# Fitting a helical minibinder to the surface of TabA

The site on TabA, a bacterial toxin-antitoxin biofilm protein, posed a problem of mixed chemistry. Its strands and loops placed exposed backbone groups among acidic, basic and nonpolar side chains, so a binder had to compensate for the water it displaced from each kind of surface.

Target sequence: MVIDTLDNAHRYECLHPRFKAAFDFLRNPSVNELPAGRTDLAGDALFALTQSYETRPIQEGKLEAHRRYIDIQFLVDGEEFVGYAPLTNQKVSAPHDDAKDIAFYEGEAWFTLLRKNMFAIFFPQDAHLPSRHTDKPSAVKKIVLKIAVSS

Starting minibinder, 71 residues: SLSYPESAALLKIYLIGRVAELLDNWSRWFTKEEIEELYNKYKEEIEKAKNVEEVKEAYRKFATEAAHGVH

In silico complex, binder last:
């Protein structure tokens, strides 16, 4: 897992061939005006999901992981708590769904605050629990970049 | 934003269309039954809203529920 600010994103561009294109997309200020929906950068190999929502309680979420995609989750506006645990031997809460590219897990997580202009990178081995609050709902605008693992 | 009844009526039509459009755009993350349930629930919530602020709140609840279903 990586958590950093957009100004430091260049440090991680060596980790995947498409990360430079992904971070260059986020560096363009026009992304702040995108409506909710999907934007293709390179078809299914690299696309963005723009989301606007209110955060939900930590207790209502479960750890999730993806097999086919790496997530770069970028906060355009607002803030949220995100949980993290490395996948090891957690009990499976919901088995992998191939169509949605997701499985759910039980277990403890470390929580950190993700704020405006910050991103998190989640690889397939990174179980995560995003979009949470500790006290009251708050509005978030987020872009989730999906990068195919084998691209 | 507009705050009188005519503005609320136009906003309802627009946002019900946005609900349908977004559910179609994100359809891979939902079953057909889930799409129908979400659409009917939030179309009803938007239609019963009494003013512009209630219309926006109903749509915000939709956007939140839909976004939490897309991973």
């Amino acid at each position: 897992m990586v958590i950093d600010t957009l100004d430091n994103a260049h440090r991680y561009e060596c980790l995947h061939p498409r990360f430079k294109a992904a971070f260059d997309f986020l560096r363009n200020p026009s992304v702040n005006e995108l409506p909710a929906g999907r934007t293709d950068l390179a078809g299914d190999a690299l696309f963005a999901l723009t989301q606007s929502y209110e955060t939900r309680p930590i207790q209502e979420g479960k750890l999730e992981a993806h097999r086919r995609y790496i997530d770069i989750q970028f906060l355009v506006d607002g803030e949220e708590f995100v949980g993290y645990a490395p996948l090891t031997n957690q009990k499976v809460s919901a088995p992998h769904d191939d169509a949605k590219d997701i499985a759910f897990y039980e277990g403890e997580a470390w929580f950190t605050l993700l704020r405006k202009n910050m991103f998190a990178i989640f690889f397939p081995q990174d179980a995560h629990l995003p979009s949470r609050h500790t006290d009251k709902p708050s509005a978030v605008k987020k872009i989730v970049l999906k990068i195919a693992v084998s691209s | 934003s507009l705050s009188y009844p005519e503005s609320a009526a136009l906003l309802k039509i627009y946002l019900i269309g946005r609900v349908a459009e977004l559910l179609d755009n994100w359809s891979r993350w939902f079953t057909k039954e889930e799409i129908e349930e979400l659409y009917n629930k939030y179309k009803e919530e938007i239609e019963k809203a009494k003013n512009v602020e209630e219309v926006k709140e109903a749509y915000r609840k939709f956007a939140t529920e839909a976004a939490h279903g897309v991973h």

All structures were computed, and every effect on binding was a prediction drawn from a structure model's assessment of the interface, with nothing measured. Each variant was built from the best design so far and compared with it, and all substitutions were in the binder.

## 1. p.Glu65His

Binder Glu65, on helix 3, only grazed target Arg56. Its replacement by histidine was strongly disfavored by the calculation. The variant had no reliable placement on TabA. Losing a negative charge near Arg56 may have mattered, but so faint a contact hardly explained so large an effect.

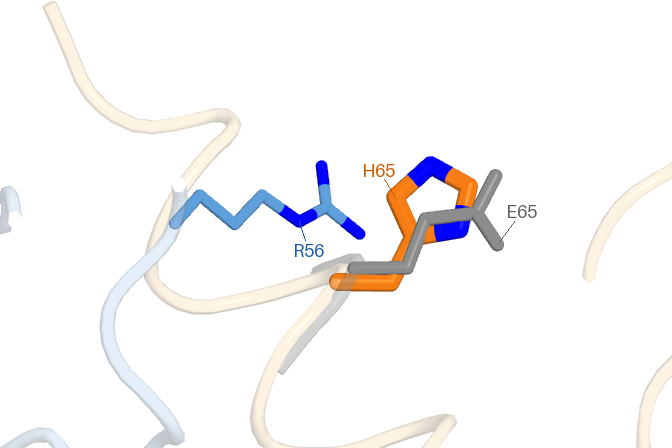
The p.Glu65His variant overlaid on the earlier pose, with the old side chain in gray, the new one in orange and target Arg56 in blue. Dashes in these pictures mark polar contacts in a single prediction; the text counts only contacts that most of the models share.

## 2. p.Trp29Glu, p.Thr64Trp, p.His68Trp and p.His71Trp

Binder Trp29 lay against target Phe47, Leu49 and Lys100. Binder Thr64 and His68 hydrogen-bonded to the backbone of target Glu54, and the binder's terminal His71 to target Glu64. With all four replaced, the design was predicted to bind far worse. No dependable pose emerged. Lost nonpolar packing and crowding by the new tryptophans were both plausible causes.

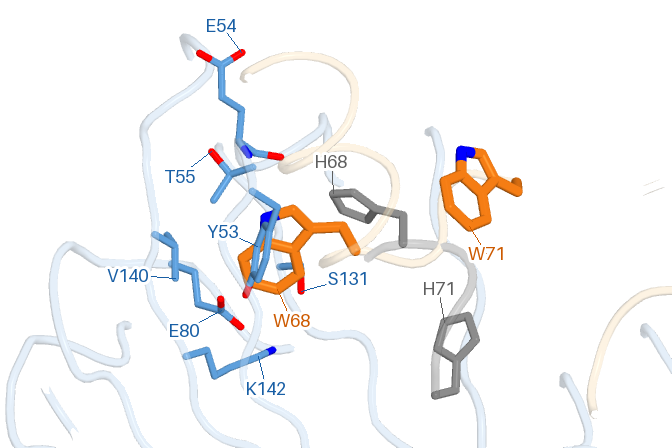
The p.His68Trp and p.His71Trp substitutions overlaid on the earlier pose, near target Tyr53, Glu54, Ser131 and Lys142.

## 3. p.Leu22Gln

On helix 1, binder Leu22 rested against target Ala36. The modelled interface deteriorated when glutamine took its place, and the binding geometry became uncertain. An alanine methyl group offers an amide no hydrogen-bonding partner, which probably made leucine the better neighbor.

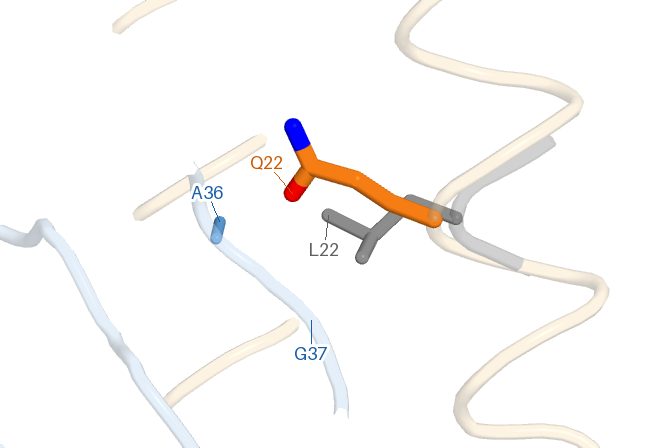
The p.Leu22Gln substitution beside target Ala36 and Gly37.

## 4. p.Ala9Glu, p.Glu21Ser, p.Arg60Lys and p.Ala63Glu

Binder Ala9 and Glu21 had no persistent target contacts, while Arg60 leaned on target Glu54 and Ala63 brushed target Ser52 and Tyr53. The calculation strongly disfavored this combination. Without a trustworthy pose, the loss could not be traced to any single substitution.

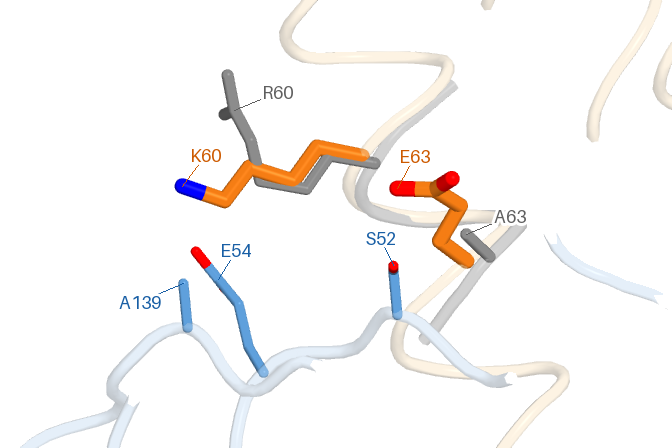
The p.Ala63Glu and p.Arg60Lys substitutions overlaid on the earlier pose, with target Ser52, Glu54 and Ala139.

## 5. p.Trp29Asp, p.Ala63Tyr, p.Thr64His and p.His68Trp

Binder Trp29 covered target Phe47 and Leu49, while Ala63, Thr64 and His68 lined the target strand from Ser52 to Glu54. Predicted binding was much worse after these substitutions, and the model could not settle on a complex. A carboxylate facing nonpolar residues could have contributed, as could larger rings along the strand.

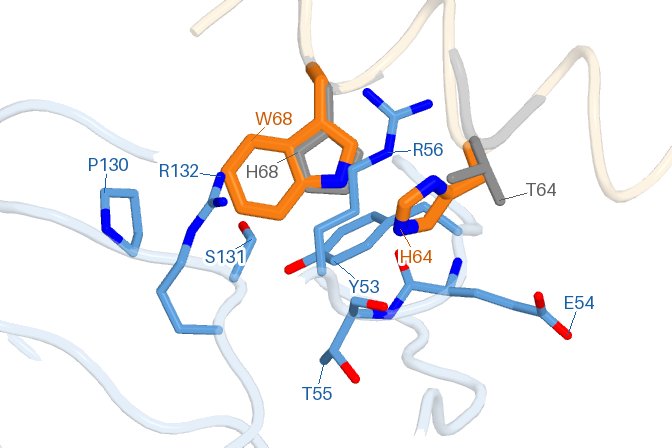
The p.His68Trp and p.Thr64His substitutions overlaid on the earlier pose, near target Tyr53, Glu54, Arg56 and Arg132.

## 6. p.Asn25Leu, p.Arg28His, p.Arg60Ile and p.His68Glu

Binder Asn25 and His68 hydrogen-bonded to the target backbone at Arg38 and Glu54, respectively. Binder Arg28 sat near the like charge of target Arg38, and binder Arg60 touched target Glu54. The modelled interface deteriorated sharply, leaving no reliable pose. Any relief of charge repulsion may have been outweighed by the loss of polar contacts.

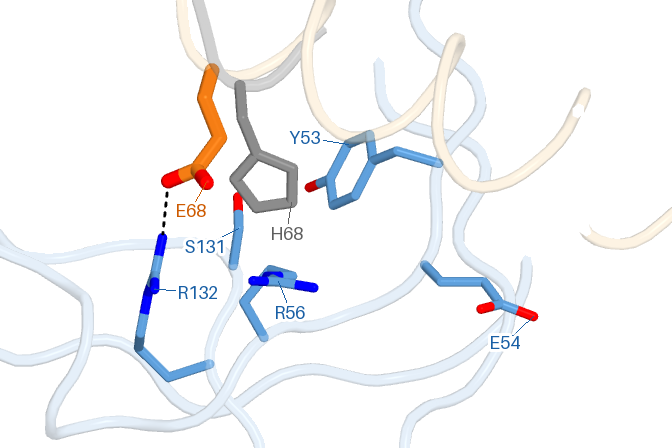
The p.His68Glu substitution among target Tyr53, Glu54, Arg56, Ser131 and Arg132.

## 7. p.Thr64Asp

Binder Thr64 contacted target Tyr53 and Glu54 and hydrogen-bonded to the latter's backbone. Aspartate left predicted binding about the same, so the starting design remained the best so far.

Asp64 kept the backbone bond and formed a salt bridge with target Arg56. Binder Arg60 also gained a salt bridge to target Glu54, and binder His68 a hydrogen bond to target Arg56. Lost threonine packing and the cost of stripping water from charges may have offset these additions.

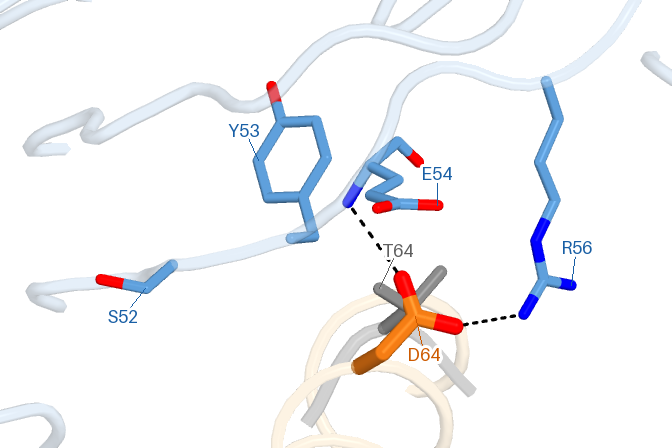
The p.Thr64Asp substitution with target Ser52, Tyr53, Glu54 and Arg56.

## 8. p.Asn25Asp

Binder Asn25 lay against target Gly37 and hydrogen-bonded to the backbone of target Arg38. The change to aspartate was favored by the calculation, and this variant became the best design so far.

Asp25 preserved both interactions. Elsewhere, binder Arg18 gained a hydrogen bond to the backbone of target Ala36, while the backbone of binder Val70 lost its bond to target Gln51. Because aspartate and asparagine are nearly the same shape, a negative charge near target Arg38 was a likely source of the benefit, although no salt bridge appeared.

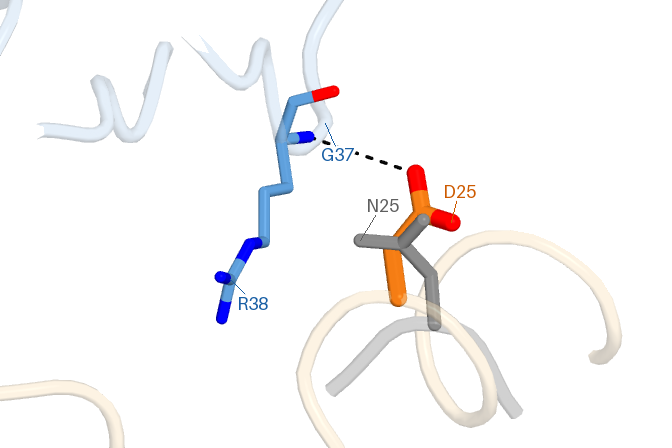
The p.Asn25Asp substitution beside target Gly37 and Arg38.

## 9. p.Glu21Lys, p.Asp24Lys, p.Trp26Ile and p.Thr64Asn

Binder Glu21 and Asp24 made no lasting target contact. Binder Trp26 touched target Gly37 and Gln51, and Thr64 held the backbone of target Glu54. The modelled interface improved, and all four substitutions were carried forward.

Asn64 retained the backbone hydrogen bond and lay against target Tyr53. Lys21 skimmed target Arg38, while Lys24 and Ile26 had no consistent partner. Binder Arg18 gained packing against target Pro35, and binder Glu34 lost a salt bridge to target Lys100. Binder Trp29, previously bonded to Lys100 through its own backbone, now used its side chain to hydrogen-bond to that lysine's backbone. The Trp26 contacts seemed dispensable here, but no one substitution could be credited.

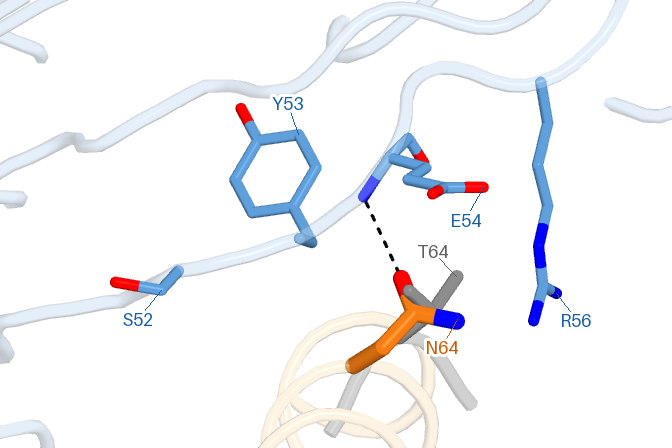
The p.Thr64Asn substitution with target Ser52, Tyr53, Glu54 and Arg56.

## 10. p.Asn64Leu

Binder Asn64 touched target Tyr53 and bonded to the backbone of target Glu54. With leucine there, the design was predicted to bind far worse and could not be placed with confidence. Leucine is close to asparagine in size but its side chain cannot hydrogen-bond, which suggested that the polar link to the strand mattered.

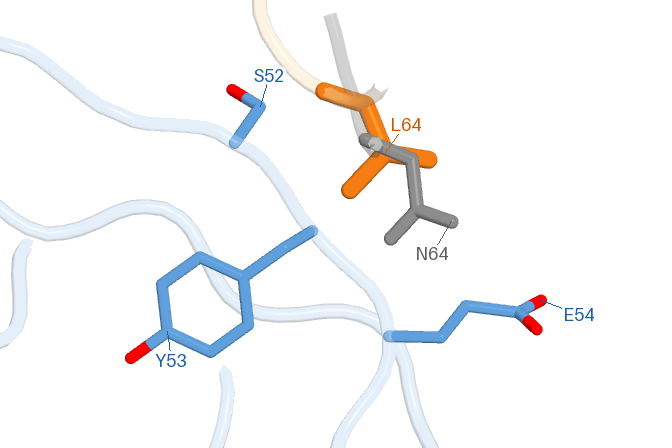
The p.Asn64Leu substitution beside target Ser52, Tyr53 and Glu54.

## 11. p.Ala63Glu

Binder Ala63 made only glancing contact with target Ser52. The glutamate variant was predicted to bind better and became the best design so far.

The longer side chain reached target Ala36, although that modest contact did not clearly explain the gain. The same substitution had been part of disfavored variant 4, where its companions or the earlier background may have masked its value.

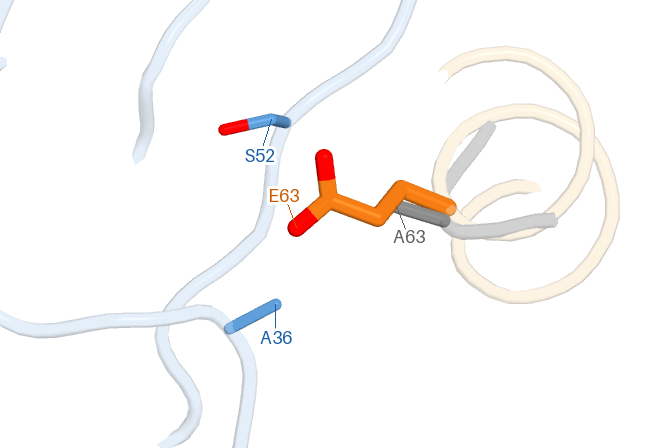
The p.Ala63Glu substitution with target Ala36 and Ser52.

## 12. p.Arg60Val, p.Glu63Leu, p.Asn64Lys and p.His71Tyr

Binder Arg60 formed a salt bridge with target Glu54, whose backbone was held by binder Asn64. Binder Glu63 met target Ala36, and His71 nestled against target Glu64, Ile102 and Phe104. Replacing all four was heavily disfavored by the calculation. No credible pose remained, perhaps because several polar interactions were disturbed at once.

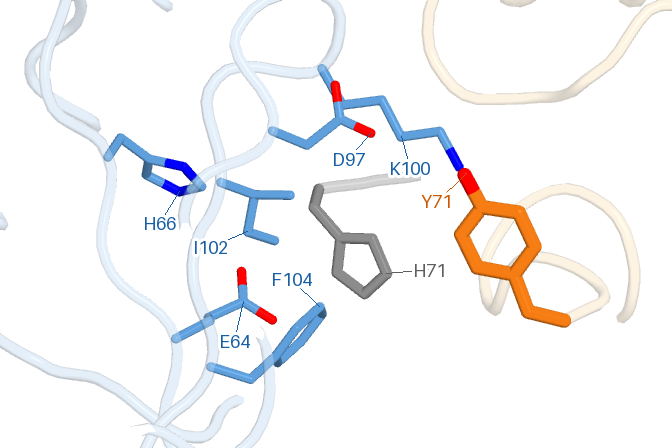
The p.His71Tyr substitution overlaid on the earlier pose, near target Glu64, His66, Ile102 and Phe104.

## 13. p.Leu22Trp, p.Trp29Lys, p.Glu63Thr and p.His71Val

Binder Leu22 and Glu63 both touched target Ala36, Trp29 lay on target Leu49 and Lys100, and His71 hydrogen-bonded to target Glu64. The modelled interface deteriorated greatly, and the binder's position was unresolved. Valine could not reproduce histidine's side-chain hydrogen bond, nor lysine the broad face of tryptophan, but their effects could not be separated from the other changes.

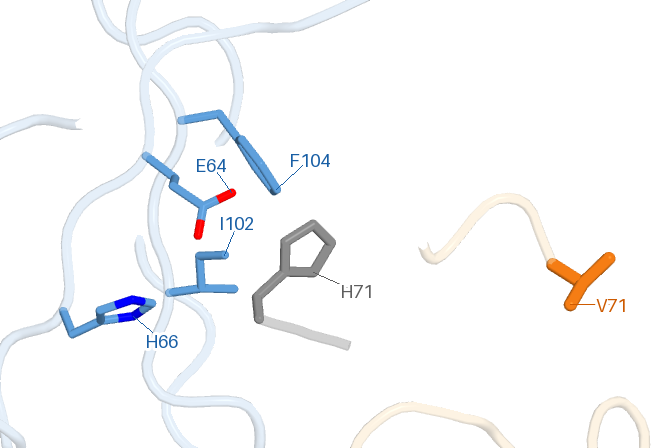
The p.His71Val substitution overlaid on the earlier pose, with target Glu64, His66, Ile102 and Phe104.

## 14. p.Asn64Tyr

Tyrosine replaced binder Asn64, which had contacted target Tyr53 and the backbone of target Glu54. The calculation strongly disfavored it.

The ring spread across target Ser52, Tyr53 and Glu54 without the backbone hydrogen bond. Binder His68 also lost its bond to that backbone, binder Ala67 left target Gln51, and binder Arg28 lost a salt bridge to target Asp44. The extra bulk probably shifted the binder at a cost that new packing could not repay.

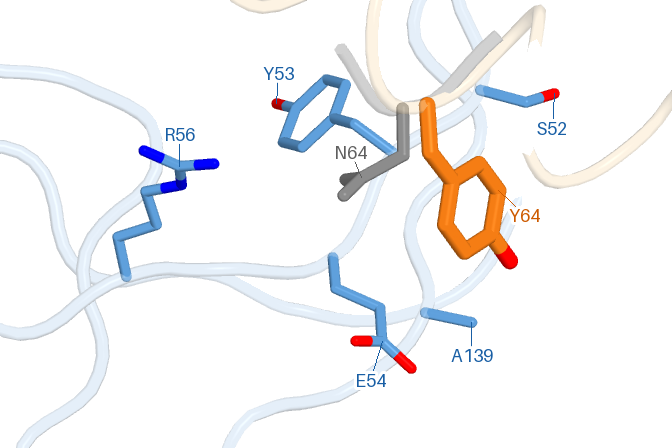
The p.Asn64Tyr substitution with target Ser52, Tyr53, Glu54, Arg56 and Ala139.

## 15. p.Arg18Met, p.Arg60Tyr, p.His68Tyr and p.Val70Ser

Binder Arg18 engaged target Pro35 and Ala36, and Arg60 paired with target Glu54. Binder His68 contacted target Tyr53, Glu54 and Arg56, while Val70 lightly met target Leu49 and Gln51. This variant was predicted to bind much worse. It lacked a dependable pose, so the loss of polar contacts from both helices was only a possible explanation.

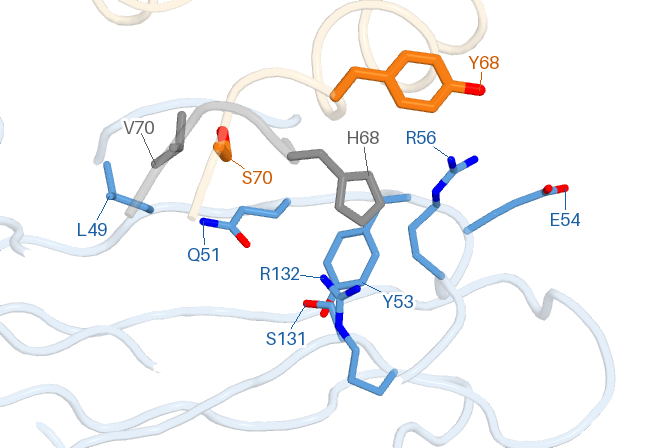
The p.His68Tyr and p.Val70Ser substitutions near target Leu49, Gln51, Tyr53, Glu54 and Arg56.

## 16. p.Asp25Asn

Binder Asp25 sat against target Gly37 and Arg38 and hydrogen-bonded to the arginine's backbone. When the original asparagine was restored, the modelled interface deteriorated sharply.

Asn25 kept only its packing against Arg38, and binder Trp29 lost its bond to the backbone of target Lys100. The result supported a role for the negative charge. Asparagine had made the Arg38 backbone bond in the starting design, so its fit apparently depended on the surrounding sequence.

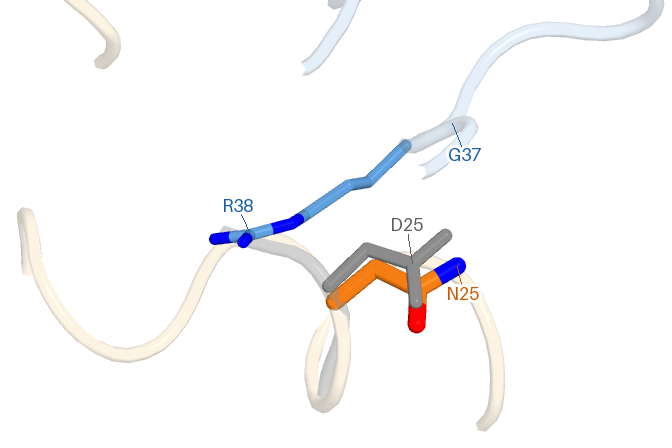
The p.Asp25Asn substitution beside target Gly37 and Arg38.

## 17. p.Asp25Ser

Binder Asp25, with the same contacts to target Gly37 and Arg38, was next shortened to serine. The variant was disfavored by the calculation. Ser25 still touched Arg38 and bonded to its backbone, but no longer contacted Gly37. The hydrogen bond alone seemed insufficient to match aspartate's charge and reach.

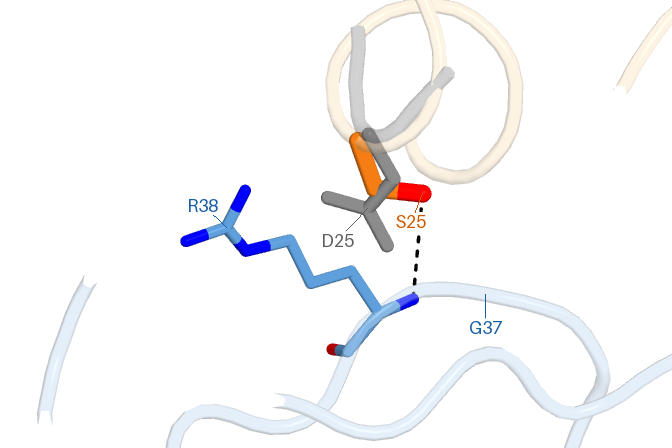
The p.Asp25Ser substitution beside target Gly37 and Arg38.

## 18. p.Trp29Asp

Binder Trp29 covered target Leu49 and Lys100 and hydrogen-bonded to the lysine's backbone. Predicted binding fell steeply with aspartate, and no reliable complex was obtained. A short carboxylate offers neither an indole's nonpolar surface nor its hydrogen-bond donor, which probably accounted for the loss. Variants 2, 5 and 13, which also removed this ring, were consistent with that reading.

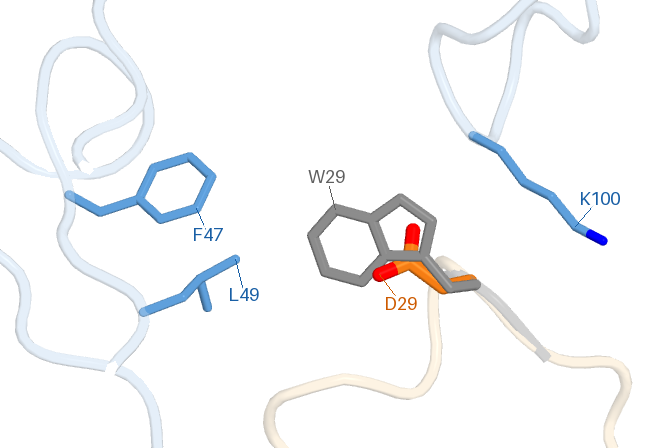
The p.Trp29Asp variant overlaid on the earlier pose, with target Phe47, Leu49 and Lys100.

## 19. p.Asn64Thr

Binder Asn64, touching target Tyr53 and bonded to the backbone of target Glu54, was returned to threonine. The calculation showed no clear preference, and asparagine was retained.

Thr64 kept both interactions and added packing against Glu54. Binder Glu63 moved from target Ala36 to Ser52, binder Arg60 lost its salt bridge, and binder His68 lost contact with target Tyr53. These details appeared exchangeable, and p.Thr64Asn was unlikely to have driven the gain in variant 9 by itself.

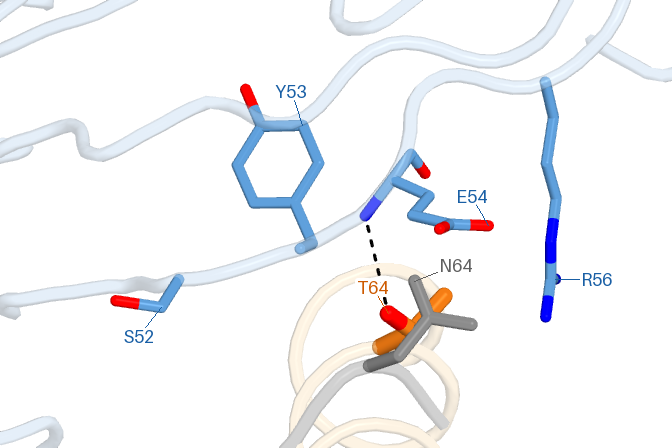
The p.Asn64Thr substitution with target Ser52, Tyr53, Glu54 and Arg56.

## The final design

Variant 11 was the best overall. It carried p.Glu21Lys, p.Asp24Lys, p.Asn25Asp, p.Trp26Ile, p.Ala63Glu and p.Thr64Asn, had a confidently modelled interface, and was predicted to bind far better than the starting design.

Final sequence: SLSYPESAALLKIYLIGRVAKLLKDISRWFTKEEIEELYNKYKEEIEKAKNVEEVKEAYRKFENEAAHGVH

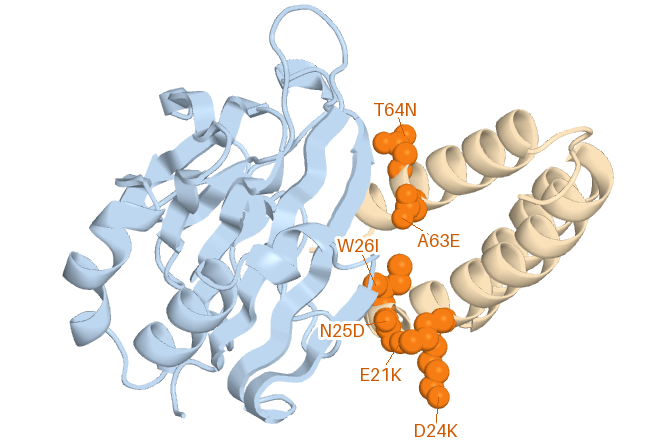
The whole final complex, with the target in pale blue, the binder in pale orange and side chains that differ from the start as orange spheres.

## What the predictions favored against TabA

The predictions favored a binder whose side chains hydrogen-bonded to exposed target backbone, with close packing alongside. On helix 1, this meant aspartate at position 25 against target Gly37 and Arg38, tryptophan at 29 over target Leu49 and Lys100, and nonpolar leucine at 22 beside target Ala36. On helix 3, position 64 called for a small polar side chain able to reach the backbone of target Glu54, with asparagine and aspartate each comparable to threonine. Glutamate was preferred to alanine at 63 and to histidine at 65, for less evident reasons.

Binder Arg18, His68 and His71 added hydrogen bonds to target Ala36, Glu54 and Glu64, respectively, but were replaced only in combinations, so their individual importance remained uncertain. The calculations argued against leucine or a bulky ring at binder position 64, neutral replacements for the aspartate at 25, glutamine at 22 and a charged residue in place of the tryptophan at 29. Additional salt bridges did not by themselves ensure better predicted binding.